User: The target is a four helix bundle protein from Verrucomicrobiota, possibly just one domain of it: MVENRYKVKSLKRYNVQSSGNQPQQAKRFQTFEDLEVYQVAREFRKAMYAVSRRLPDFERFELASQIRRAAVSLTNNIAEGHGRFHYPDQIKFLLQARGSLEELIDDLNVCLDENYLPAVEIEPLKQLGWRALNVVNGYGRFLREKKAGKVSALREGESASAFEQDDDPFADRTL

The starting design is a 73-residue minibinder: MTDDEEIFEMSKEFLEKGIEQLKKLGKKGSEKAKILLKIMEENAEDFIELEDFTEEEVEELEKLIKEAKELVK

Computed backbone of the complex, before any changes:
């Protein structure tokens, strides 16, 4: 079920670069995608910030502090990666943002286990986090495809002797 | 450093790094620079609203945003 939904969304969203009726330059299209990734992450960050304010006082400098720092890091890393010129740098920052995102999703598990929030509130928050993770992973695959295309172009120019084998660190994973 | 001071420093560092990237992208700015500036503005507005930053801290962040705006113009 989840695997089928991911494949359909990913293929439609990232295999069809013409979504949205915008025959735009590749640079303009990429910029639009960067903003969408940031906005989804910002929505989750705002939700998690609200969670941090609901924790008991003894968590103020523990879980609540960790949640706030991870939430800030999540969106800061996405934005910092967006500003980078080189795809490897963009990918590096996106991976760092994904780590913060995964940490926040796990923090919701801690909140559930410790009964800080009821399951009826935790489940929608986790779904929001998983949606952000799907968008991050989809964008990461897009960036890796762009990186691979750049390396292929160098090889046609007879200068690519350092072609690197790629793993897909952005494969869809349920947390 | 306290948690409040840490969040301010993270916000300030983010804007400072954003300014460095805007300089590398060029003064005339691509759409990439315009989107980065928009993100920087939203980030600053969000944390100024959500955190209890001092007036001096708010002024520092607003100064960085003003600098970023000039780089994109």
């Amino acid at each position: 079920m989840v695997e089928n939904r991911y494949k359909v969304k990913s293929l439609k969203r990232y295999n069809v670069q013409s979504s949205g009726n915008q025959p735009q330059q590749a640079k303009r299209f990429q910029t639009f995608e960067d903003l969408e990734v940031y906005q989804v992450a910002r929505e989750f960050r705002k939700a998690m910030y609200a969670v941090s304010r609901r924790l008991p006082d003894f968590e103020r400098f523990e879980l609540a502090s960790q949640i706030r720092r991870a939430a800030v890091s999540l969106t800061n890393n996405i934005a910092e990666g967006h500003g980078r010129f080189h795809y490897p740098d963009q990918i590096k920052f996106l991976l760092q943002a994904r780590g913060s995102l995964e940490e926040l999703i796990d923090d919701l598990n801690v909140c559930l286990d410790e009964n800080y929030l009821p399951a009826v509130e935790i489940e929608p928050l986790k779904q929001l986090g998983w949606r952000a993770l799907n968008v991050v992973n989809g964008y990461g695959r897009f960036l890796r495809e762009k990186k691979a295309g750049k390396v292929s172009a160098l090889r046609e120019g007879e200068s690519a002797s350092a072609f690197e084998q790629d793993d897909d660190p952005f494969a869809d994973r349920t947390l | 450093m306290t948690d409040d001071e840490e969040i301010f420093e993270m916000s300030k560092e983010f804007l400072e790094k954003g300014i460095e990237q805007l300089k590398k992208l060029g003064k005339k700015g691509s759409e990439k620079a315009k989107i980065l500036l928009k993100i920087m503005e939203e980030n600053a507005e969000d944390f100024i609203e959500l955190e209890d930053f001092t007036e001096e801290e708010v002024e520092e962040l607003e100064k960085l945003i003003k600098e970023a705006k000039e780089l994109v113009k």

Where does it sit?

Model: Its first two helices lie across a mostly helical target surface, where R42, R45, R68 and R69 supply positive charge, Y38, Y49, V72 and A79 offer packing, and H82 and G83 mark one end. All structures and effects on binding here are model predictions, with no experiment behind them.

User: The starting design is the current lead. The first trial makes two swaps in binder helix 2, K32->L and D46->S. K32 salt-bridges to target D34 and holds H82 and G83, while D46 pairs with target R42 and R45. What happens?

Model: The pair is predicted to be damaging, and the binder cannot be placed reliably. Both swaps remove salt-bridging charges, so either could be responsible.

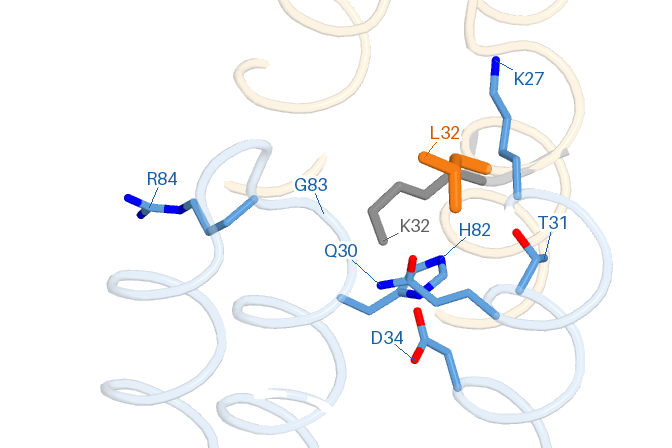
K32->L near target D34, H82 and G83, with the old side chain gray, the new one orange and target residues blue. Here and below, any dashes link polar atoms that lie close in one sampled model; a bond that most other predictions lack is treated as absent in the text.

User: What about F14->G with Q21->L, in helix 1? F14 rests on target N76 and A79, and Q21 touches R84 and hydrogen-bonds to the G83 backbone.

Model: Together they are predicted to be damaging, leaving the placement uncertain. Glycine gives up the ring and tends to loosen helices, while leucine's side chain cannot hydrogen-bond. Either loss could matter.

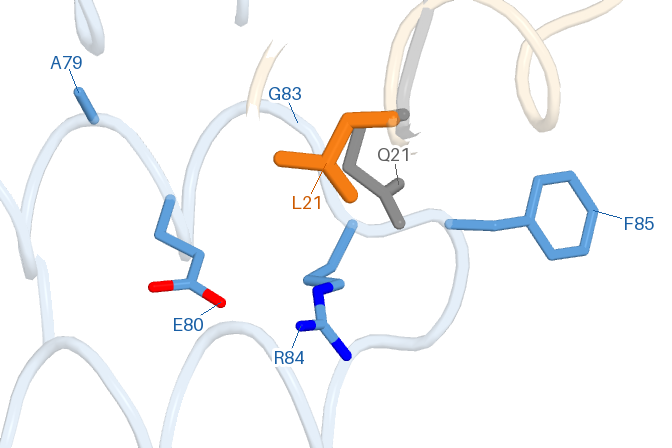
Q21->L beside target G83 and R84.

User: Next come E6->N and F47->L. E6, in helix 1, lies against target R69, and F47, in helix 2, contacts R45, Y49 and V72.

Model: The combination is predicted to be damaging, and no dependable pose emerges. It removes both a negative charge and an aromatic ring, and this trial cannot separate their effects.

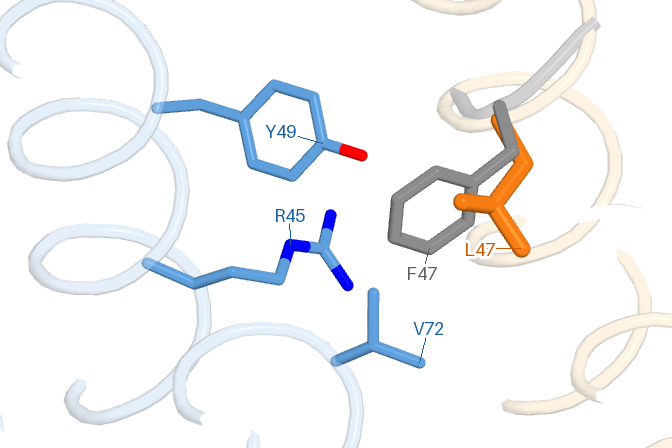
F47->L among target R45, Y49 and V72.

User: How does F14->Y fare, at the ring lying on target N76 and A79?

Model: Though it adds only a hydroxyl, it is predicted to be damaging, with no settled binding position. The spot may lack room or a partner for that polar tip.

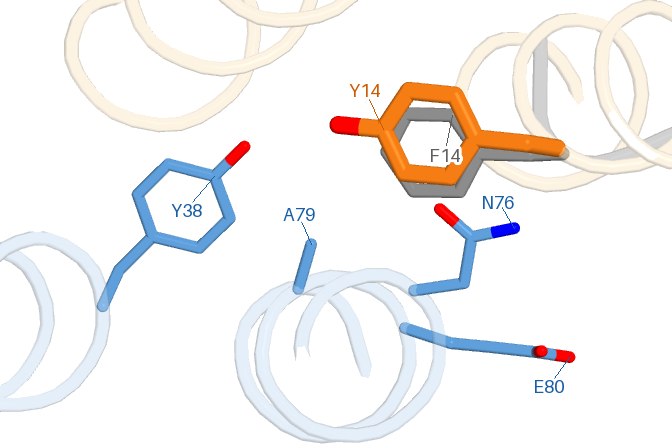
F14->Y near target N76, A79 and E80.

User: And M10->I with K38->R? M10, in helix 1, leans on target V72, while K38, in helix 2, only grazes target L35.

Model: This trial is predicted to be damaging and gives no trustworthy pose. Branched isoleucine may fit less well than flexible methionine, though the arginine could also contribute.

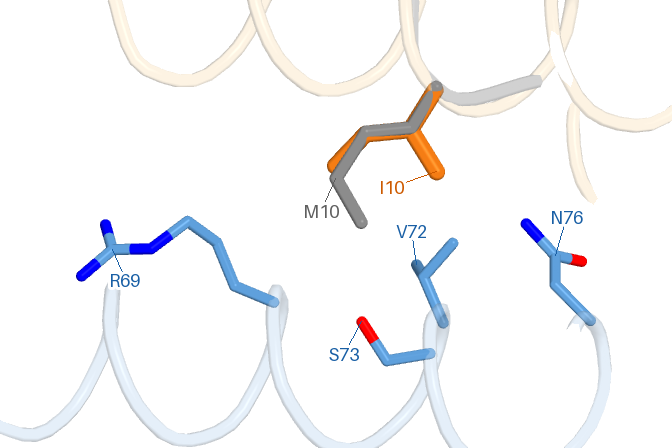
M10->I near target R69, V72 and S73.

User: What does K32->Y do, replacing the lysine that contacts target D34, H82 and G83?

Model: It is predicted to be tolerated, faring about the same, and is not kept. Its pose is uncertain, so contacts cannot explain this, but the lysine's charge seems dispensable here.

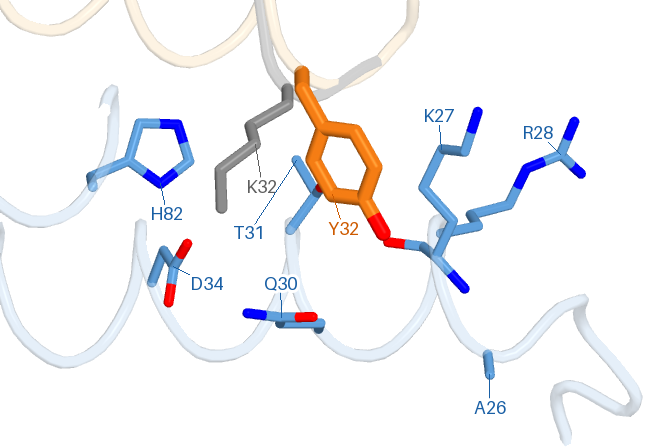
K32->Y near target T31, D34 and H82.

User: Take I7->A in helix 1, where the isoleucine nestles against target R68 and R69.

Model: That swap is predicted to be damaging, and the model cannot seat the binder with confidence. Alanine is probably too short to cover the greasy stems of those arginines.

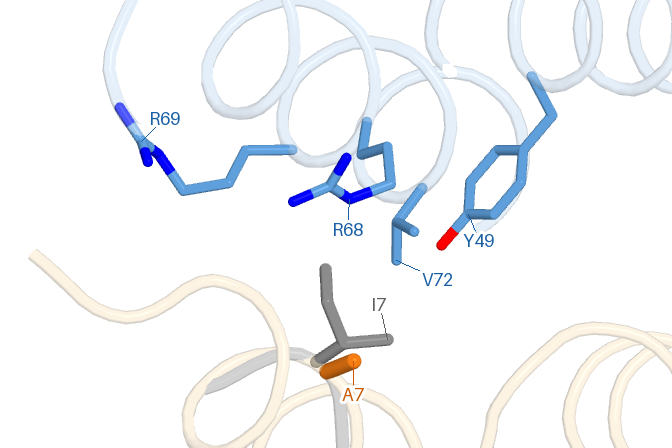
I7->A beside target R68, R69 and V72.

User: What of M10->Y plus I35->T? M10 touches target V72, and I35, in helix 2, meets T31 and H82.

Model: These are predicted to be damaging together, with the arrangement left unresolved. Tyrosine could crowd V72, or threonine could offer too little nonpolar surface.

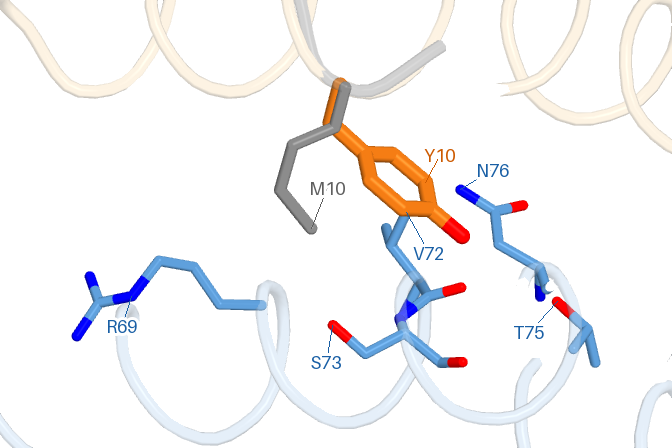
M10->Y near target V72, S73 and N76.

User: Now L36->Q and N43->E, both in helix 2. L36 sits against target H82, and N43 hydrogen-bonds to N76.

Model: The result is predicted to be damaging, again without a reliable pose. Possibly glutamine weakens the packing, or glutamate, longer and unable to donate a hydrogen bond, fits poorly among N43's neighbors.

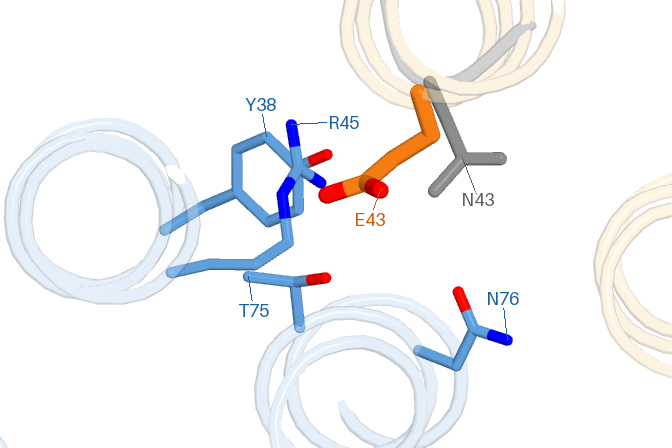
N43->E among target Y38, R45, T75 and N76.

User: How about F14->R, at the phenylalanine over target N76 and A79?

Model: Arginine is predicted to be damaging, and its placement is doubtful. With tyrosine also faring worse, this patch appears to prefer a wholly nonpolar ring.

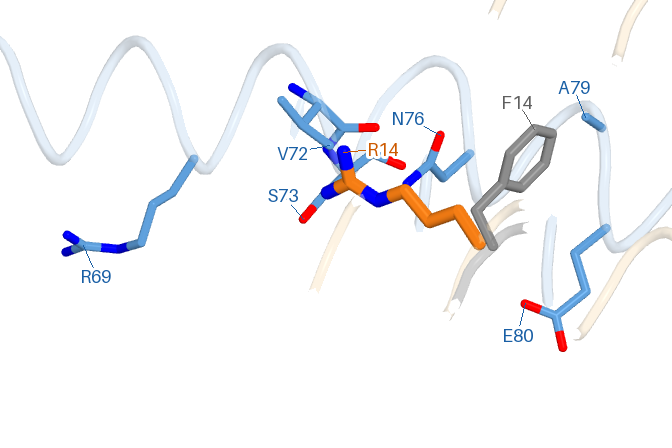
F14->R near target N76, A79 and E80.

User: What follows from D46->M, where the aspartate bridges to target R42 and R45?

Model: The swap is predicted to be damaging, and no convincing pose appears. Methionine cannot pair with arginines, so the lost charge is the likely cause, consistent with the trial containing serine here.

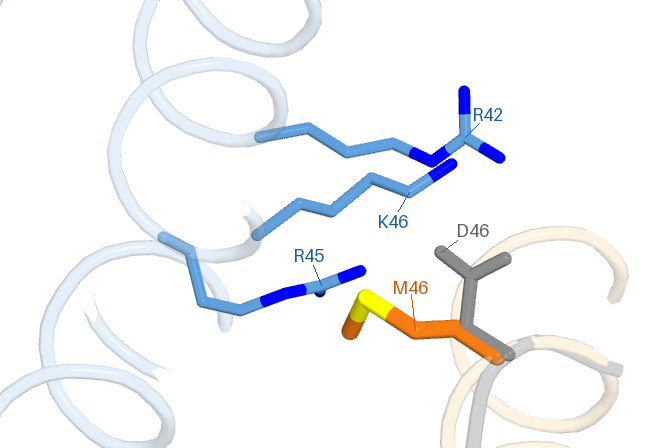
D46->M facing target R42, R45 and K46.

User: And E6->H, at the glutamate lying along target R69?

Model: Histidine is predicted to be damaging, leaving the complex ill-defined. Like asparagine earlier, it lacks the negative charge that probably suits R69.

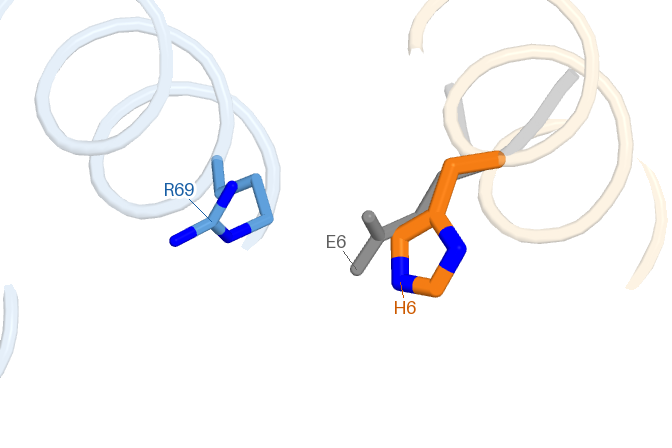
E6->H beside target R69.

User: What about F47->L alone? The ring contacts target R45, Y49 and V72.

Model: It is predicted to be strongly advantageous and becomes the current lead. L47 rests on V72 alone. Fewer contacts do not explain the gain, though a smaller side chain may let the helix settle better. This also points to E6->N as the liability in the earlier pairing.

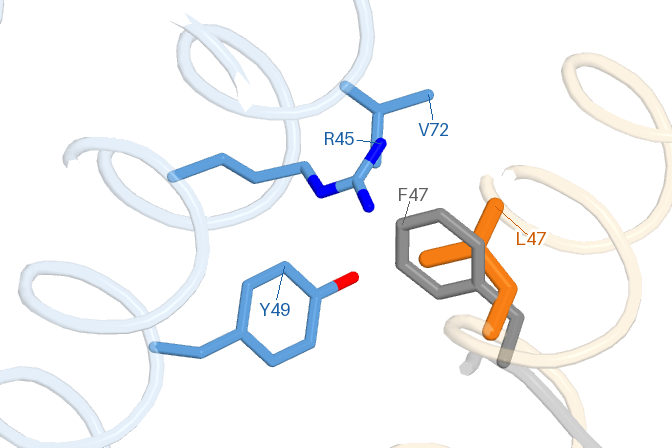
F47->L with target R45, Y49 and V72.

User: On that lead, consider I7->Q with I35->N. I7 now touches target R68, R69 and V72, and I35 touches H82.

Model: They are predicted to be severely damaging, with no credible pose. Each puts a polar amide where a hydrophobic side chain packed, a plausible cost at either end of the site.

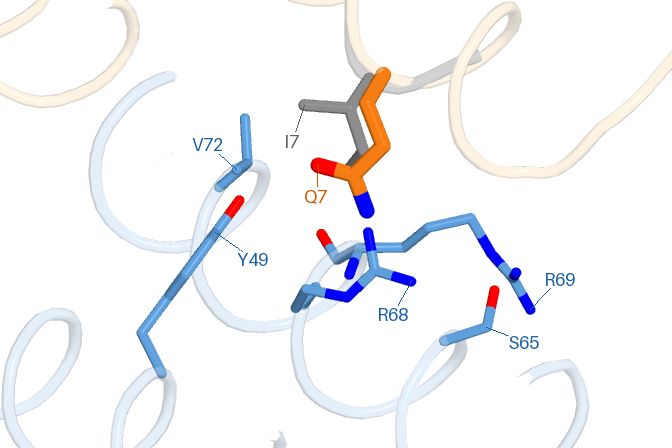
I7->Q near target R68, R69 and V72.

User: And I7->L with L50->V? I7 has those same partners, while L50, in helix 2, lies on target Y49 and hydrogen-bonds through its backbone to R53.

Model: This pair is predicted to be very damaging, and the binder's position becomes uncertain. Both swaps stay hydrophobic, so shape may matter: leucine branches differently from isoleucine, and valine is shorter and less suited to helices. Neither is isolated.

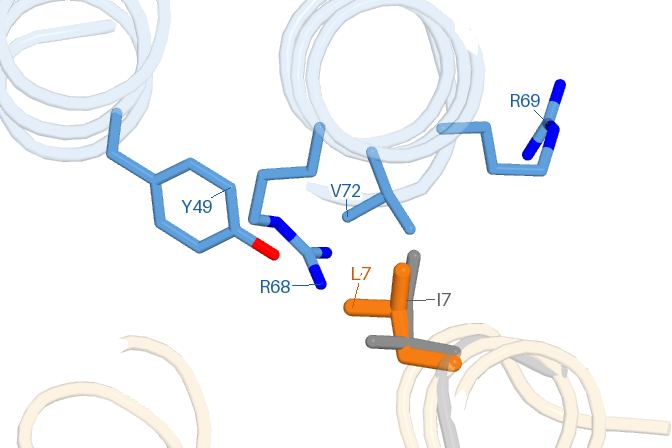
I7->L near target Y49, R68, R69 and V72.

User: Next are G29->H and I39->M. G29, in a binder loop, has no steady target contact, and I39, in helix 2, touches target Y38 and A79.

Model: The two are predicted to be advantageous, and both join the current lead. H29 rests on target F85, while M39 reaches D34, Y38, A79 and H82 and makes a backbone hydrogen bond to Y38. The pose shifts: binder K24 meets F85, K32 gains packing and a backbone hydrogen bond with H82, and Q21 leaves R84. Wider coverage probably helps, but neither swap can be credited alone.

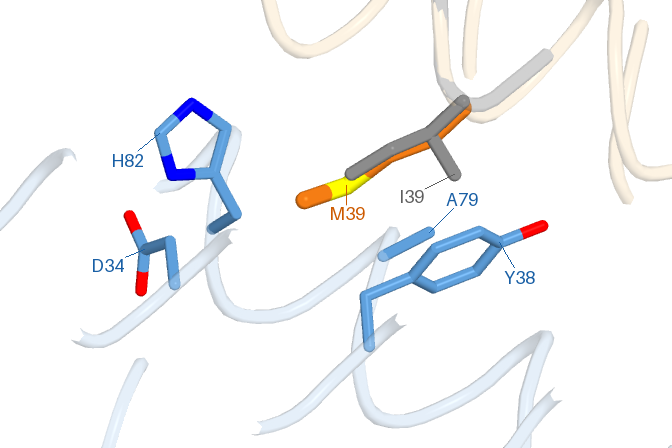
I39->M among target D34, Y38, A79 and H82.

User: What about D3->E with N43->A? D3, in helix 1, hydrogen-bonds to target S65 and salt-bridges to R68 and R69. N43 now hydrogen-bonds to Y38, R45, T75 and N76.

Model: Jointly they are predicted to be highly damaging, and no firm pose results. Alanine cannot sustain that polar network, and glutamate keeps the charge but may overreach. Their shares are unknown.

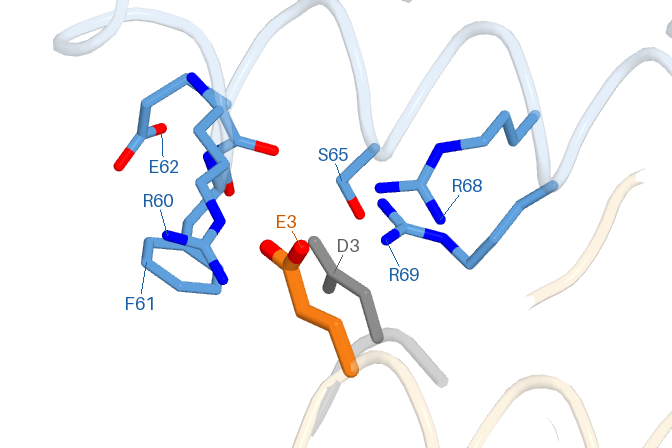
D3->E near target S65, R68 and R69.

User: And K32->Y with I35->L? K32 holds target H82 and G83, including a side-chain hydrogen bond to the H82 backbone, and I35 touches T31 and H82.

Model: This combination is predicted to be damaging and is dropped. Y32 contacts target K27 and H82 and keeps its own backbone's hydrogen bond, but loses the side-chain bond and G83. The new leucine keeps T31 and H82 and adds target L35. The lost grip may matter, but K32->Y was tolerated on the starting design, so the leucine could equally be responsible.

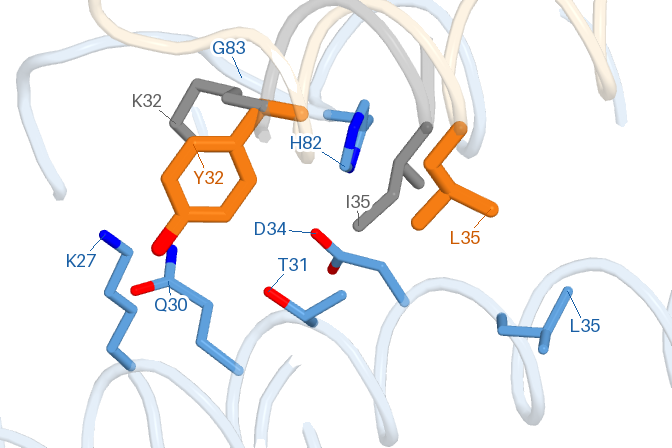
K32->Y and I35->L near target K27, T31, L35 and H82.

User: Which design is best overall?

Model: The one carrying G29->H, I39->M and F47->L, which is predicted to be far better than the start and has a confidently modelled interface: MTDDEEIFEMSKEFLEKGIEQLKKLGKKHSEKAKILLKMMEENAEDLIELEDFTEEEVEELEKLIKEAKELVK

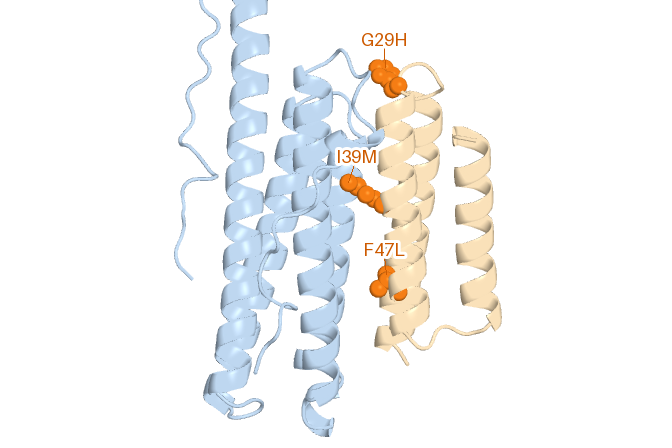
The whole final complex, target pale blue and binder pale orange, with side chains that differ from the start as orange spheres.

User: So what does this target want from a binder?

Model: The predictions favor acidic side chains facing its basic patches: binder D3, D4, E6 and E51 toward target R68 and R69, and E42 and D46 around R42, R45 and K46. They favor well-fitted hydrophobics around target V72, namely binder I7, M10 and L47, with L50 on Y49 and the nonpolar ring of F14 over N76 and A79. Binder N43 supplies a compact amide for hydrogen bonds at the center. At the far end, binder K32, I35 and M39 surround target H82, Q21 bonds to the G83 backbone, and H29 helps cover F85, though these preferences rest largely on paired swaps.

They disfavor losing the charge at binder position 6 or 46, shrinking I7, adding polar groups at 14, and keeping bulky phenylalanine at 47 in place of leucine.